# Pairing an antibody Fv with a FeoA-like domain

How does an antibody grip a surface made mostly of small side chains and exposed backbone? That is the problem posed by this site on the ferrous iron transporter FeoA-like domain-containing protein from an unclassified Candidatus Omnitrophota. A strand, a loop and the start of a helix offer shallow greasy patches, with charged residues scattered among them. The binder must fill the patches, satisfy the polar backbone and live with the charges.

The target's sequence is: MKKISLVQMKANQRGKIFEIASGSALVARLMSMGIYKGREITKLSHFALRGPVTLKVGRTVMALGHGMASKIIVEIE

The starting antibody, a heavy and a light chain, is: VH: QVQLQESGPGLVKPSETLSLTCTVSGYSITGNAYWNWIRQPFGKGLEWMGYITSSGFVIFNPSLKNRVTISRDTSKNQFSLKLSSVTAADTAVYYCARFDLREVDGYWGQGTTVTVSS VL: DIQMTQSPSSLSASVGDRVTITCRASQDISDILNWYQQKPGKAPKLLIYYADKLQSGVPSRFSGSGSGTDYTFTISSLQPEDIATYFCQQGYSTPETFGGGTKLEIK

The predicted pose of the binder on its target:
Amino acid sequence: MKKISLVQMKANQRGKIFEIASGSALVARLMSMGIYKGREITKLSHFALRGPVTLKVGRTVMALGHGMASKIIVEIE
Amino acid sequence: QVQLQESGPGLVKPSETLSLTCTVSGYSITGNAYWNWIRQPFGKGLEWMGYITSSGFVIFNPSLKNRVTISRDTSKNQFSLKLSSVTAADTAVYYCARFDLREVDGYWGQGTTVTVSS
Amino acid sequence: DIQMTQSPSSLSASVGDRVTITCRASQDISDILNWYQQKPGKAPKLLIYYADKLQSGVPSRFSGSGSGTDYTFTISSLQPEDIATYFCQQGYSTPETFGGGTKLEIK
């Protein structure tokens, strides 16, 4: 089991959110979007070097800014 | 109702370790929340010291990290702070606080005063 | 670290006045900003979260606005019970940081 940030994941790679290493209020916002510890996610794409990251969470596709995505630690195989 | 209560010695000698415990009732510390230590010197601003998550993941304020330990005891529903090598500059009111991620409500303990003095 | 520059540090106003307090973050915090009220001897009380959302049970005369790096807290009509120190806090990244506070007094 490897722990990497969401921005470091490869396209179409699956992982489970291990922790969100941000300020507490940003964690709360991410949780309201379905992004929380233990949630399974799939990275879909990453626009340019510091662009948004798109991911699938359950049935929802969403985009996160690079700053937010960099704070999400994911456990991969 | 969720309640947080700080406990520990109110007087600590210089160079010793300050040790505080926050007892949580009405909510499990393994729930979806982040558990914080925050301090406030008298008449001054608030300083975030660090947090521990429900899974035991810890982040410290870099200015304090070599002196700060945050831990938990899930069987007692408690989390704790140790601050080593204290000086008079560490005299403050110490708060524990929960920042709940689904019920946006800031639960703070009442605060406990710790004085560092000979 | 994200610095929070709060102004003014103290403020004196009359009952009924509109009061405005500002916080500037040293970098974009994406509206992840809280406002607290603290009365002497008491823990801080959350008034506003996510820059502009009013906490349950907080009177509607309190409001927040702003985005990016610049945030504003407003009391639309000052009441005697609003005498307190007010703090902003960014909760975007660690270390979480607070503004220096604004001590509000009645003239």
């Amino acid at each position: 089991m490897k722990k990497i940030s969401l921005v470091q994941m490869k396209a179409n790679q699956r992982g489970k959110i291990f922790e969100i290493a941000s300020g507490s209020a940003l964690v709360a916002r991410l949780m309201s979007m379905g992004i929380y510890k233990g949630r399974e996610i799939t990275k879909l794409s990453h626009f340019a070097l510091r662009g948004p990251v798109t991911l699938k969470v359950g049935r929802t596709v969403m985009a996160l800014g690079h700053g937010m995505a960099s704070k999400i630690i994911v456990e991969i195989e | 109702q969720v309640q947080l209560q700080e406990s520990g010695p109110g007087l600590v000698k210089p160079s010793e370790t300050l040790s505080l415990t926050c007892t949580v009732s009405g909510y499990s510390i393994t729930g979806n929340a982040y558990w914080n230590w925050i301090r406030q010197p008298f008449g001054k601003g608030l300083e975030w010291m660090g947090y521990i998550t429900s899974s035991g993941f810890v982040i410290f304020n870099p200015s304090l990290k070599n002196r700060v330990t945050i831990s938990r005891d899930t069987s007692k529903n408690q989390f704790s702070l140790k601050l080593s090598s204290v000086t008079a500059a560490d005299t403050a009111v110490y708060y524990c606080a929960r920042f709940d991620l689904r019920e946006v409500d800031g639960y703070w303990g009442q605060g406990t005063t710790v004085t560092v003095s000979s | 670290d994200i610095q929070m520059t709060q102004s003014p540090s103290s403020l004196s106003a009359s009952v009924g006045d509109r009061v405005t307090i500002t916080c500037r973050a040293s970098q974009d915090i994406s509206d992840i900003l809280n406002w607290y009220q603290q009365k002497p001897g008491k823990a801080p009380k959350l008034l506003i979260y996510y820059a502009d959302k009013l906490q349950s049970g907080v009177p509607s005369r309190f409001s927040g606005s702003g985005s990016g790096t610049d945030y504003t807290f407003t009391i639309s009509s000052l009441q005697p019970e609003d005498i307190a120190t007010y703090f902003c806090q960014q909760g975007y990244s660690t270390p979480e940081t607070f503004g220096g506070g604004t001590k509000l007094e009645i003239k």

Numbering is sequential along each chain shown. Every structure and every effect described here is computed, not measured: each verdict rests on how a structure prediction model rates the interface. Each mutant is compared with the baseline, the most favored design so far, which at first is the starting antibody.

## The target's loop and first helix, seen from both chains

What happens when heavy Y51G and light I32V are made together?

The pair is predicted to be very harmful, and the baseline stays. In the baseline, the side chain of heavy Y51 (CDR-H2) hydrogen-bonds to the backbone of the target's S22, while light I32 (CDR-L1) packs against the target's A25, L26 and R29. The model finds no dependable placement for the mutant, so there are no new contacts to compare. Glycine has no side chain to make the Y51 bond, which may matter, but the two substitutions cannot be separated.

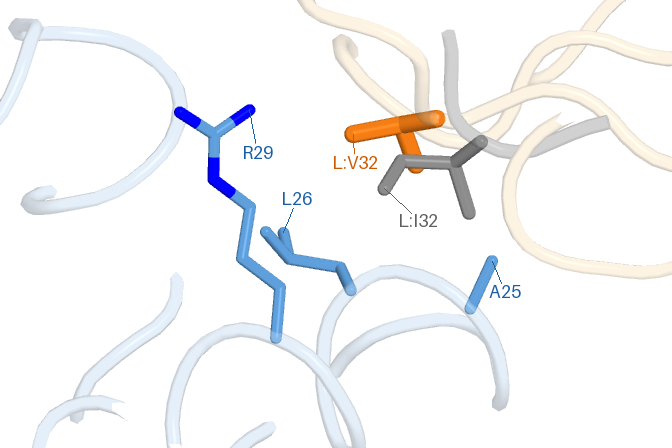
Light I32V beside the target's A25, L26 and R29, with the old side chain in gray, the new one in orange and the target's residues in blue. Each close-up shows one of several predicted models, with close polar atoms joined by dashes; the text goes by what most predictions agree on, which may be fewer bonds.

Can light Y92D and T94N, both in CDR-L3, serve the same loop?

Predicted affinity decreases sharply, so neither substitution is kept. Light Y92 lies over the target's L26, M68 and K71, and its backbone pairs with that of the target's G23. Light T94 only grazes S22 and G23. Once again the mutant has no reliable pose. Aspartate lacks the broad ring that covers L26 and M68, a likely part of the loss, though T94N may contribute.

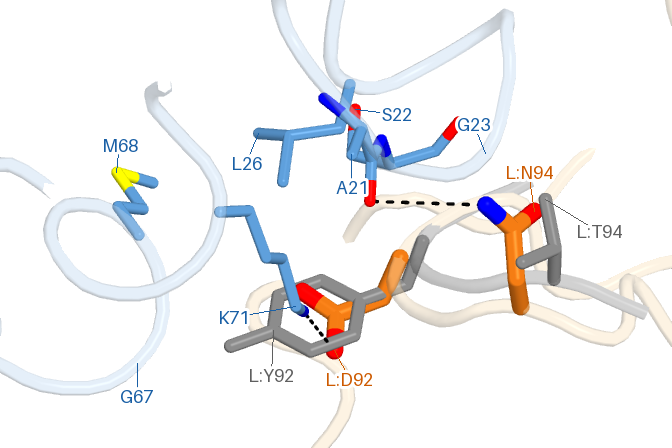
Light Y92D and T94N near the target's loop residues A21, S22 and G23 and its L26, G67, M68 and K71.

What if heavy Y34F removes a hydroxyl while light G91D adds a charged side chain?

This mutant is a far poorer predicted binder, and the baseline is unchanged. Heavy Y34 (CDR-H1) packs on the target's S24 and V27 and hydrogen-bonds through its side chain to the backbone of I20, a bond phenylalanine cannot make. Light G91 (CDR-L3) pairs backbone to backbone with the target's A25 and L26. No trustworthy pose emerges for the mutant. One plausible reason is that a side chain at position 91 crowds this close backbone contact, but the pair leaves that unproven.

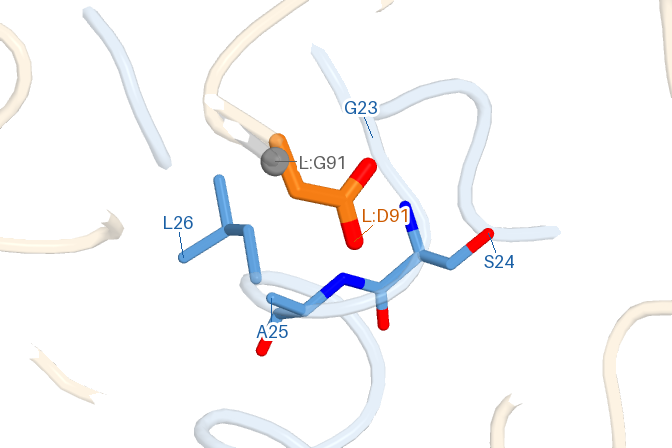
Light G91D, laid onto the earlier design's pose, near the target's G23, S24, A25 and L26.

Light Y92 can also be changed alone: how does Y92R fare?

It is predicted to be harmful, though less drastically than the pair containing Y92D, and it is not carried forward. The backbone pairing with the target's G23 survives, but the packing on L26, M68 and K71 disappears. Farther away, heavy F57 also loses its contact with the target's A21. Arginine has no aromatic ring and shares its positive charge with K71, so it is probably a poor replacement here.

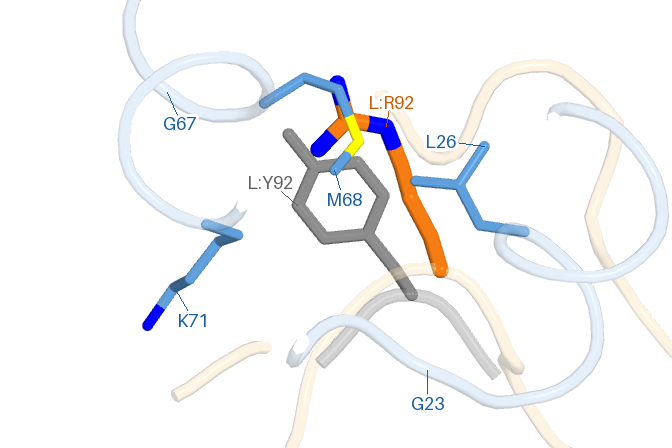
Light Y92R near the target's G23, L26, G67, M68 and K71.

## CDR-H2 over the target's strand, and its neighbors

Do heavy F57Y and I59F, two substitutions in CDR-H2, suit the strand and loop?

Together they are predicted to be helpful, and the double mutant becomes the new baseline. Heavy F57 had packed on the target's E19 and A21; Y57 packs on F18 instead. Heavy F59 keeps the contact with A21 that I59 had. A larger aromatic side chain at 59 may cover that small alanine better, but the gain belongs to the pair.

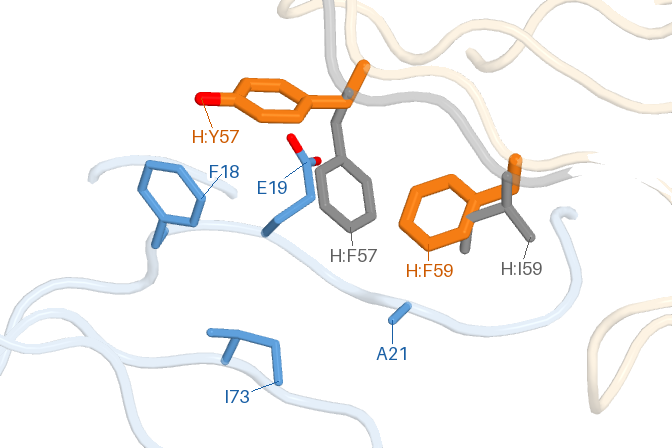
Heavy F57Y and I59F near the target's F18, E19, A21 and I73.

What do heavy D100M and light D31L do, given how little either aspartate touches?

The mutant is a much poorer predicted binder, so both aspartates stay. Heavy D100 (CDR-H3) has no steady contact with the target, and M100 merely brushes A28. Light D31 (CDR-L1) lies close to the target's R29, whereas L31 makes no lasting contact. Light E96 even gains packing on S24. The contacts explain little; losing negative charge near R29 is one possible cause.

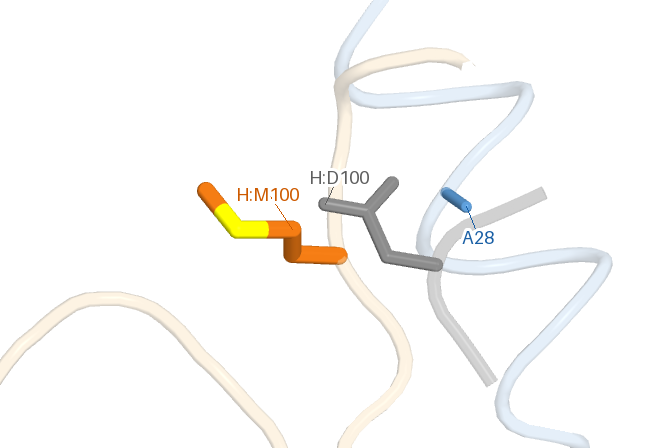
Heavy D100M near the target's A28.

Can heavy F99T and light G91I replace a ring and a glycine at once?

Predicted affinity falls steeply, and the baseline holds. Heavy F99 (CDR-H3) packs on the target's S24, while light G91 keeps its backbone pairing with A25 and L26. The model cannot place this mutant with any assurance. Threonine offers far less surface than phenylalanine, and isoleucine adds bulk where glycine had none; either could be responsible.

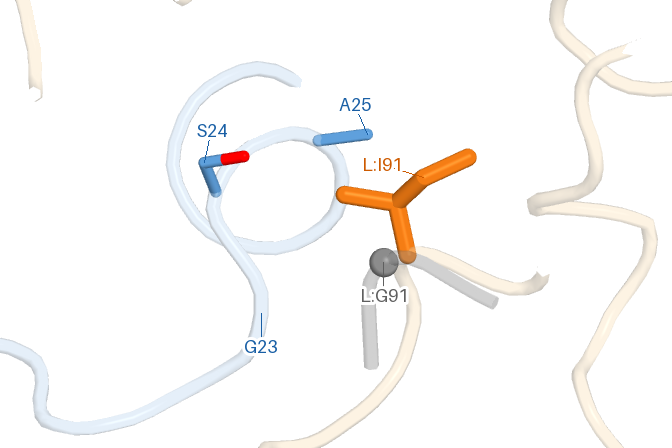
Light G91I near the target's G23, S24 and A25.

Is the hydroxyl on heavy Y57 worth keeping, if Y57F is made alongside heavy R102N?

The combination is predicted to be harmful, so Y57 and R102 remain. F57 shifts from the target's F18 back to E19. R102 (CDR-H3) has no steady contact, and N102 only skims M31. Losing the tyrosine's polar group may count against the mutant, but R102N is an equally open suspect.

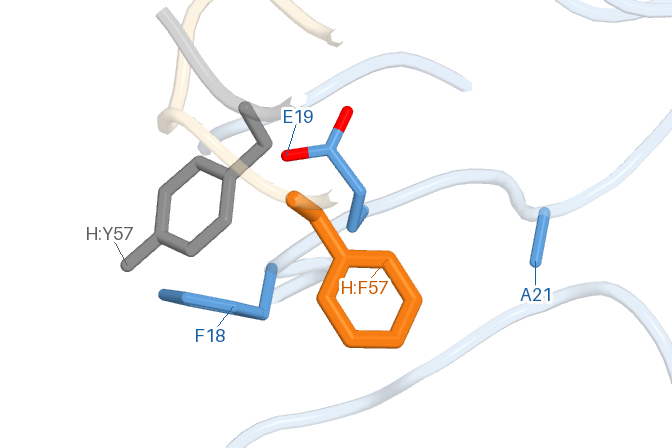
Heavy Y57F near the target's F18, E19 and A21.

## Around the target's helix start and R29

Light S30T and E96Q are both modest changes: does the interface absorb them?

It does not: the prediction is strongly harmful, and the baseline is retained. Yet the direct contacts persist. The backbone at light position 30 still hydrogen-bonds to the target's R29, and Q96 still packs on G23 and bonds to both the side chain and the backbone of S24. Heavy L101 even gains packing on V27 and M31, and light D31 forms a salt bridge with R29. The contacts therefore do not explain the drop. The lost negative charge at 96 is a candidate, no more.

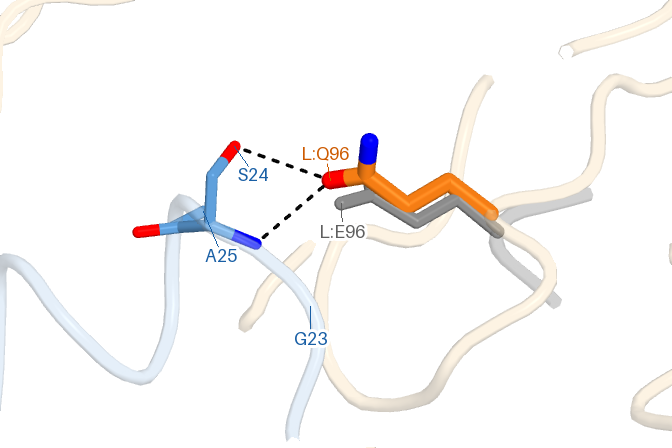
Light E96Q near the target's G23, S24 and A25.

What changes when heavy S55A and L101I trim one contact and reshape another?

Very little: the pair is predicted to be harmless, scoring about level with the baseline, and is not carried forward. Heavy S55 (CDR-H2) loses its hydrogen bond to the target's E19, while A55 packs on K37. Heavy L101 (CDR-H3) had only skirted A28, and I101 has no steady contact. The new packing may offset the lost bond, or neither contact may weigh much.

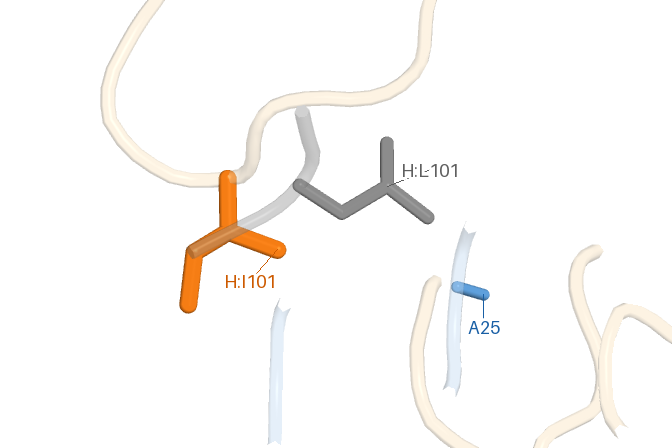
Heavy L101I near the target's A25.

Can threonine stand in for light Y50, with Y50T made alone?

No, according to the model: predicted affinity decreases greatly, and Y50 stays. In CDR-L2, Y50 packs on the target's R29 and its side chain hydrogen-bonds to that residue's backbone. T50 barely reaches R29. Threonine keeps a hydroxyl, so the missing size and ring are the likelier problem.

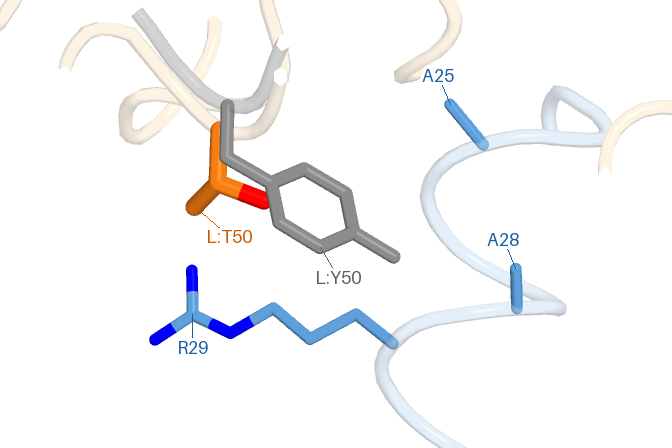
Light Y50T near the target's A25, A28 and R29.

Does more bulk at light position 32 help, when I32F accompanies heavy R102V?

The mutant is predicted to be very harmful, and the baseline survives. This is despite F32 keeping contact with the target's A25, L26 and R29 and adding M68. V102 brushes M31, and heavy L101 gains packing on V27 and M31. More contacts do not bring a better prediction here, and these contacts do not say why.

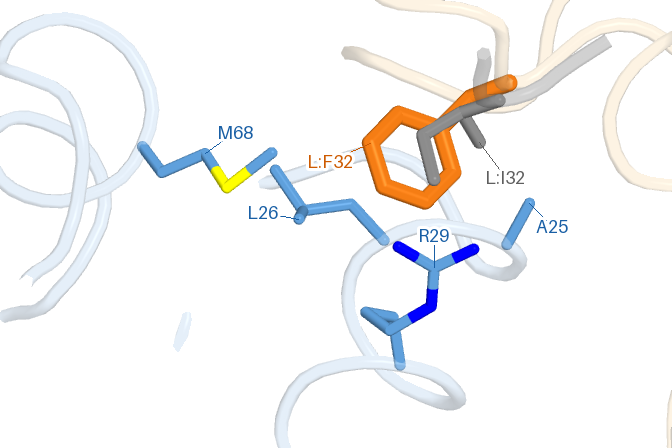
Light I32F near the target's A25, L26, R29 and M68.

Heavy Y34F and light G91D failed to improve the original antibody; does the improved CDR-H2 change the picture?

The pair is again a far poorer predicted binder, so it is set aside. In this baseline heavy Y34 also hydrogen-bonds to the target's E19, besides its bond to the backbone of I20 and its packing on S24 and V27. Light G91 still pairs with A25 and L26. The mutant again lacks a convincing pose. Crowding at 91 remains a reasonable inference, with Y34F still inseparable from it.

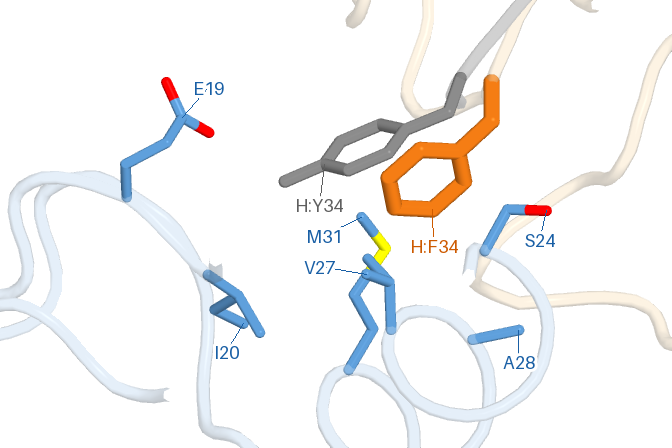
Heavy Y34F, laid onto the earlier design's pose, near the target's E19, I20, S24, V27, A28 and M31.

## The rim of CDR-L3 and the heavy-chain center

How does light T94I, made alone, sit against the target's loop?

It is predicted to be helpful and becomes the new baseline. T94 only grazed the target's S22 and G23; I94 packs on A21 and S22. Elsewhere, heavy Y57 gains contact with E19, and heavy L101 with V27 and M31. A larger, greasier side chain probably suits the exposed alanine.

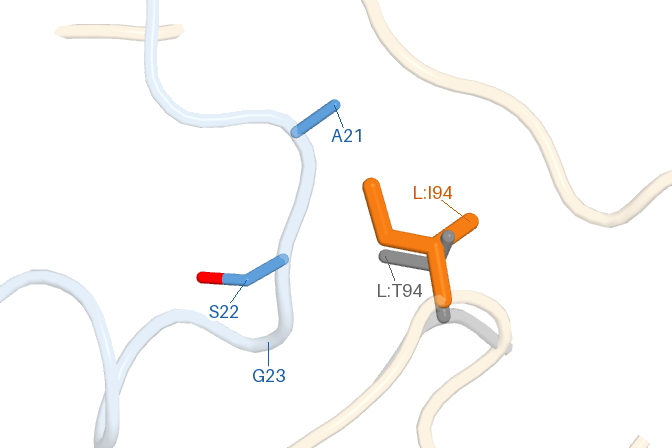
Light T94I near the target's A21, S22 and G23.

What follows from heavy Y34Q combined with G106Y, far along CDR-H3?

This mutant is a better predicted binder and is carried forward. The contacts hardly account for it: Q34 just brushes the target's S24 and V27, where Y34 had packed, and position 106 has no steady contact before or after. Heavy F99 does gain packing on A25. Any benefit from Y106 would have to be indirect, and the two substitutions are not separated.

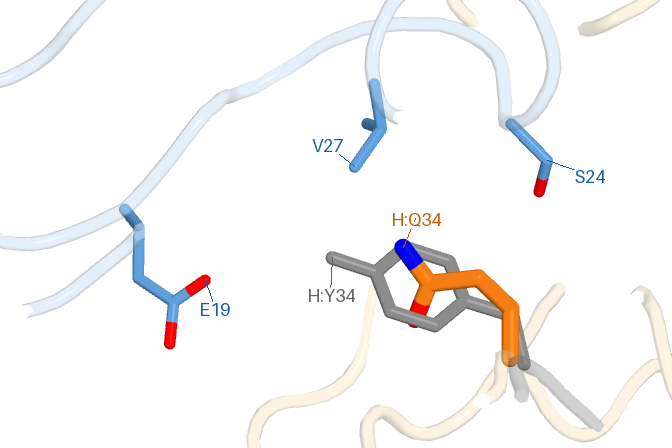
Heavy Y34Q near the target's E19, S24 and V27.

Would heavy F59I and L101M, two other greasy side chains, serve as well?

They are predicted to be harmful together, so F59 and L101 stay. I59 merely grazes the target's I20 and A21, whereas F59 packs on A21. M101 keeps L101's contacts with V27, A28 and M31. Heavy Q34 gains a hydrogen bond to S24, and heavy S55 trades its bond to E19 and its packing on K37 for a bond to K37. Light I94 also loses A21. The smaller side chain at 59 is a likely contributor, but not a proven one.

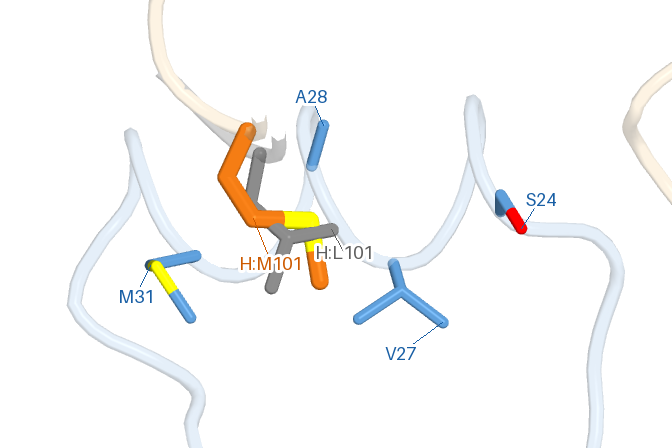
Heavy L101M near the target's S24, V27, A28 and M31.

The overall best is thus the baseline that entered this comparison, predicted to be far better than the starting antibody. It carries heavy Y34Q, F57Y, I59F and G106Y, and light T94I: VH: QVQLQESGPGLVKPSETLSLTCTVSGYSITGNAQWNWIRQPFGKGLEWMGYITSSGYVFFNPSLKNRVTISRDTSKNQFSLKLSSVTAADTAVYYCARFDLREVDYYWGQGTTVTVSS VL: DIQMTQSPSSLSASVGDRVTITCRASQDISDILNWYQQKPGKAPKLLIYYADKLQSGVPSRFSGSGSGTDYTFTISSLQPEDIATYFCQQGYSIPETFGGGTKLEIK

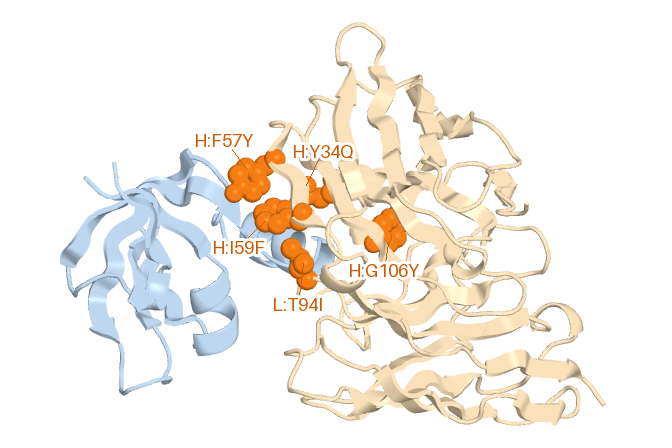
The whole final complex, with the target in pale blue, the binder in pale orange and the side chains that differ from the start as orange spheres.

## What this target wants from a binder

Where should a designer spend the aromatic residues? The predictions favor tyrosine at light 50, over the target's A25 and R29, and at light 92, over L26, M68 and K71. Each has support from a substitution made alone. Heavy F59 over A21 is favored over isoleucine in both comparisons, and heavy Y57 over phenylalanine likewise, though always with a partner change. Heavy Y51 and F99 also look worth keeping, on weaker evidence.

Where does a greasy aliphatic side chain fit? Light 94 is the clearest case: isoleucine alone is predicted to help beside A21 and S22. Light I32 fared better than valine or phenylalanine, but both came in pairs. Heavy L101 covers V27, A28 and M31, and its exact shape remains untested in isolation.

What should be avoided? The predictions disfavor any side chain at light G91, although aspartate and isoleucine there always had company. They also caution against casually removing charge: mutants lacking light E96, heavy R102, or both light D31 and heavy D100 all fared worse, for reasons the contacts leave open. Heavy 34 and 55 seem more forgiving, since glutamine and alanine appeared there in pairs that did not hurt the prediction. Above all, more contacts did not guarantee a better prediction, so a change is best tested alone before its lesson is trusted.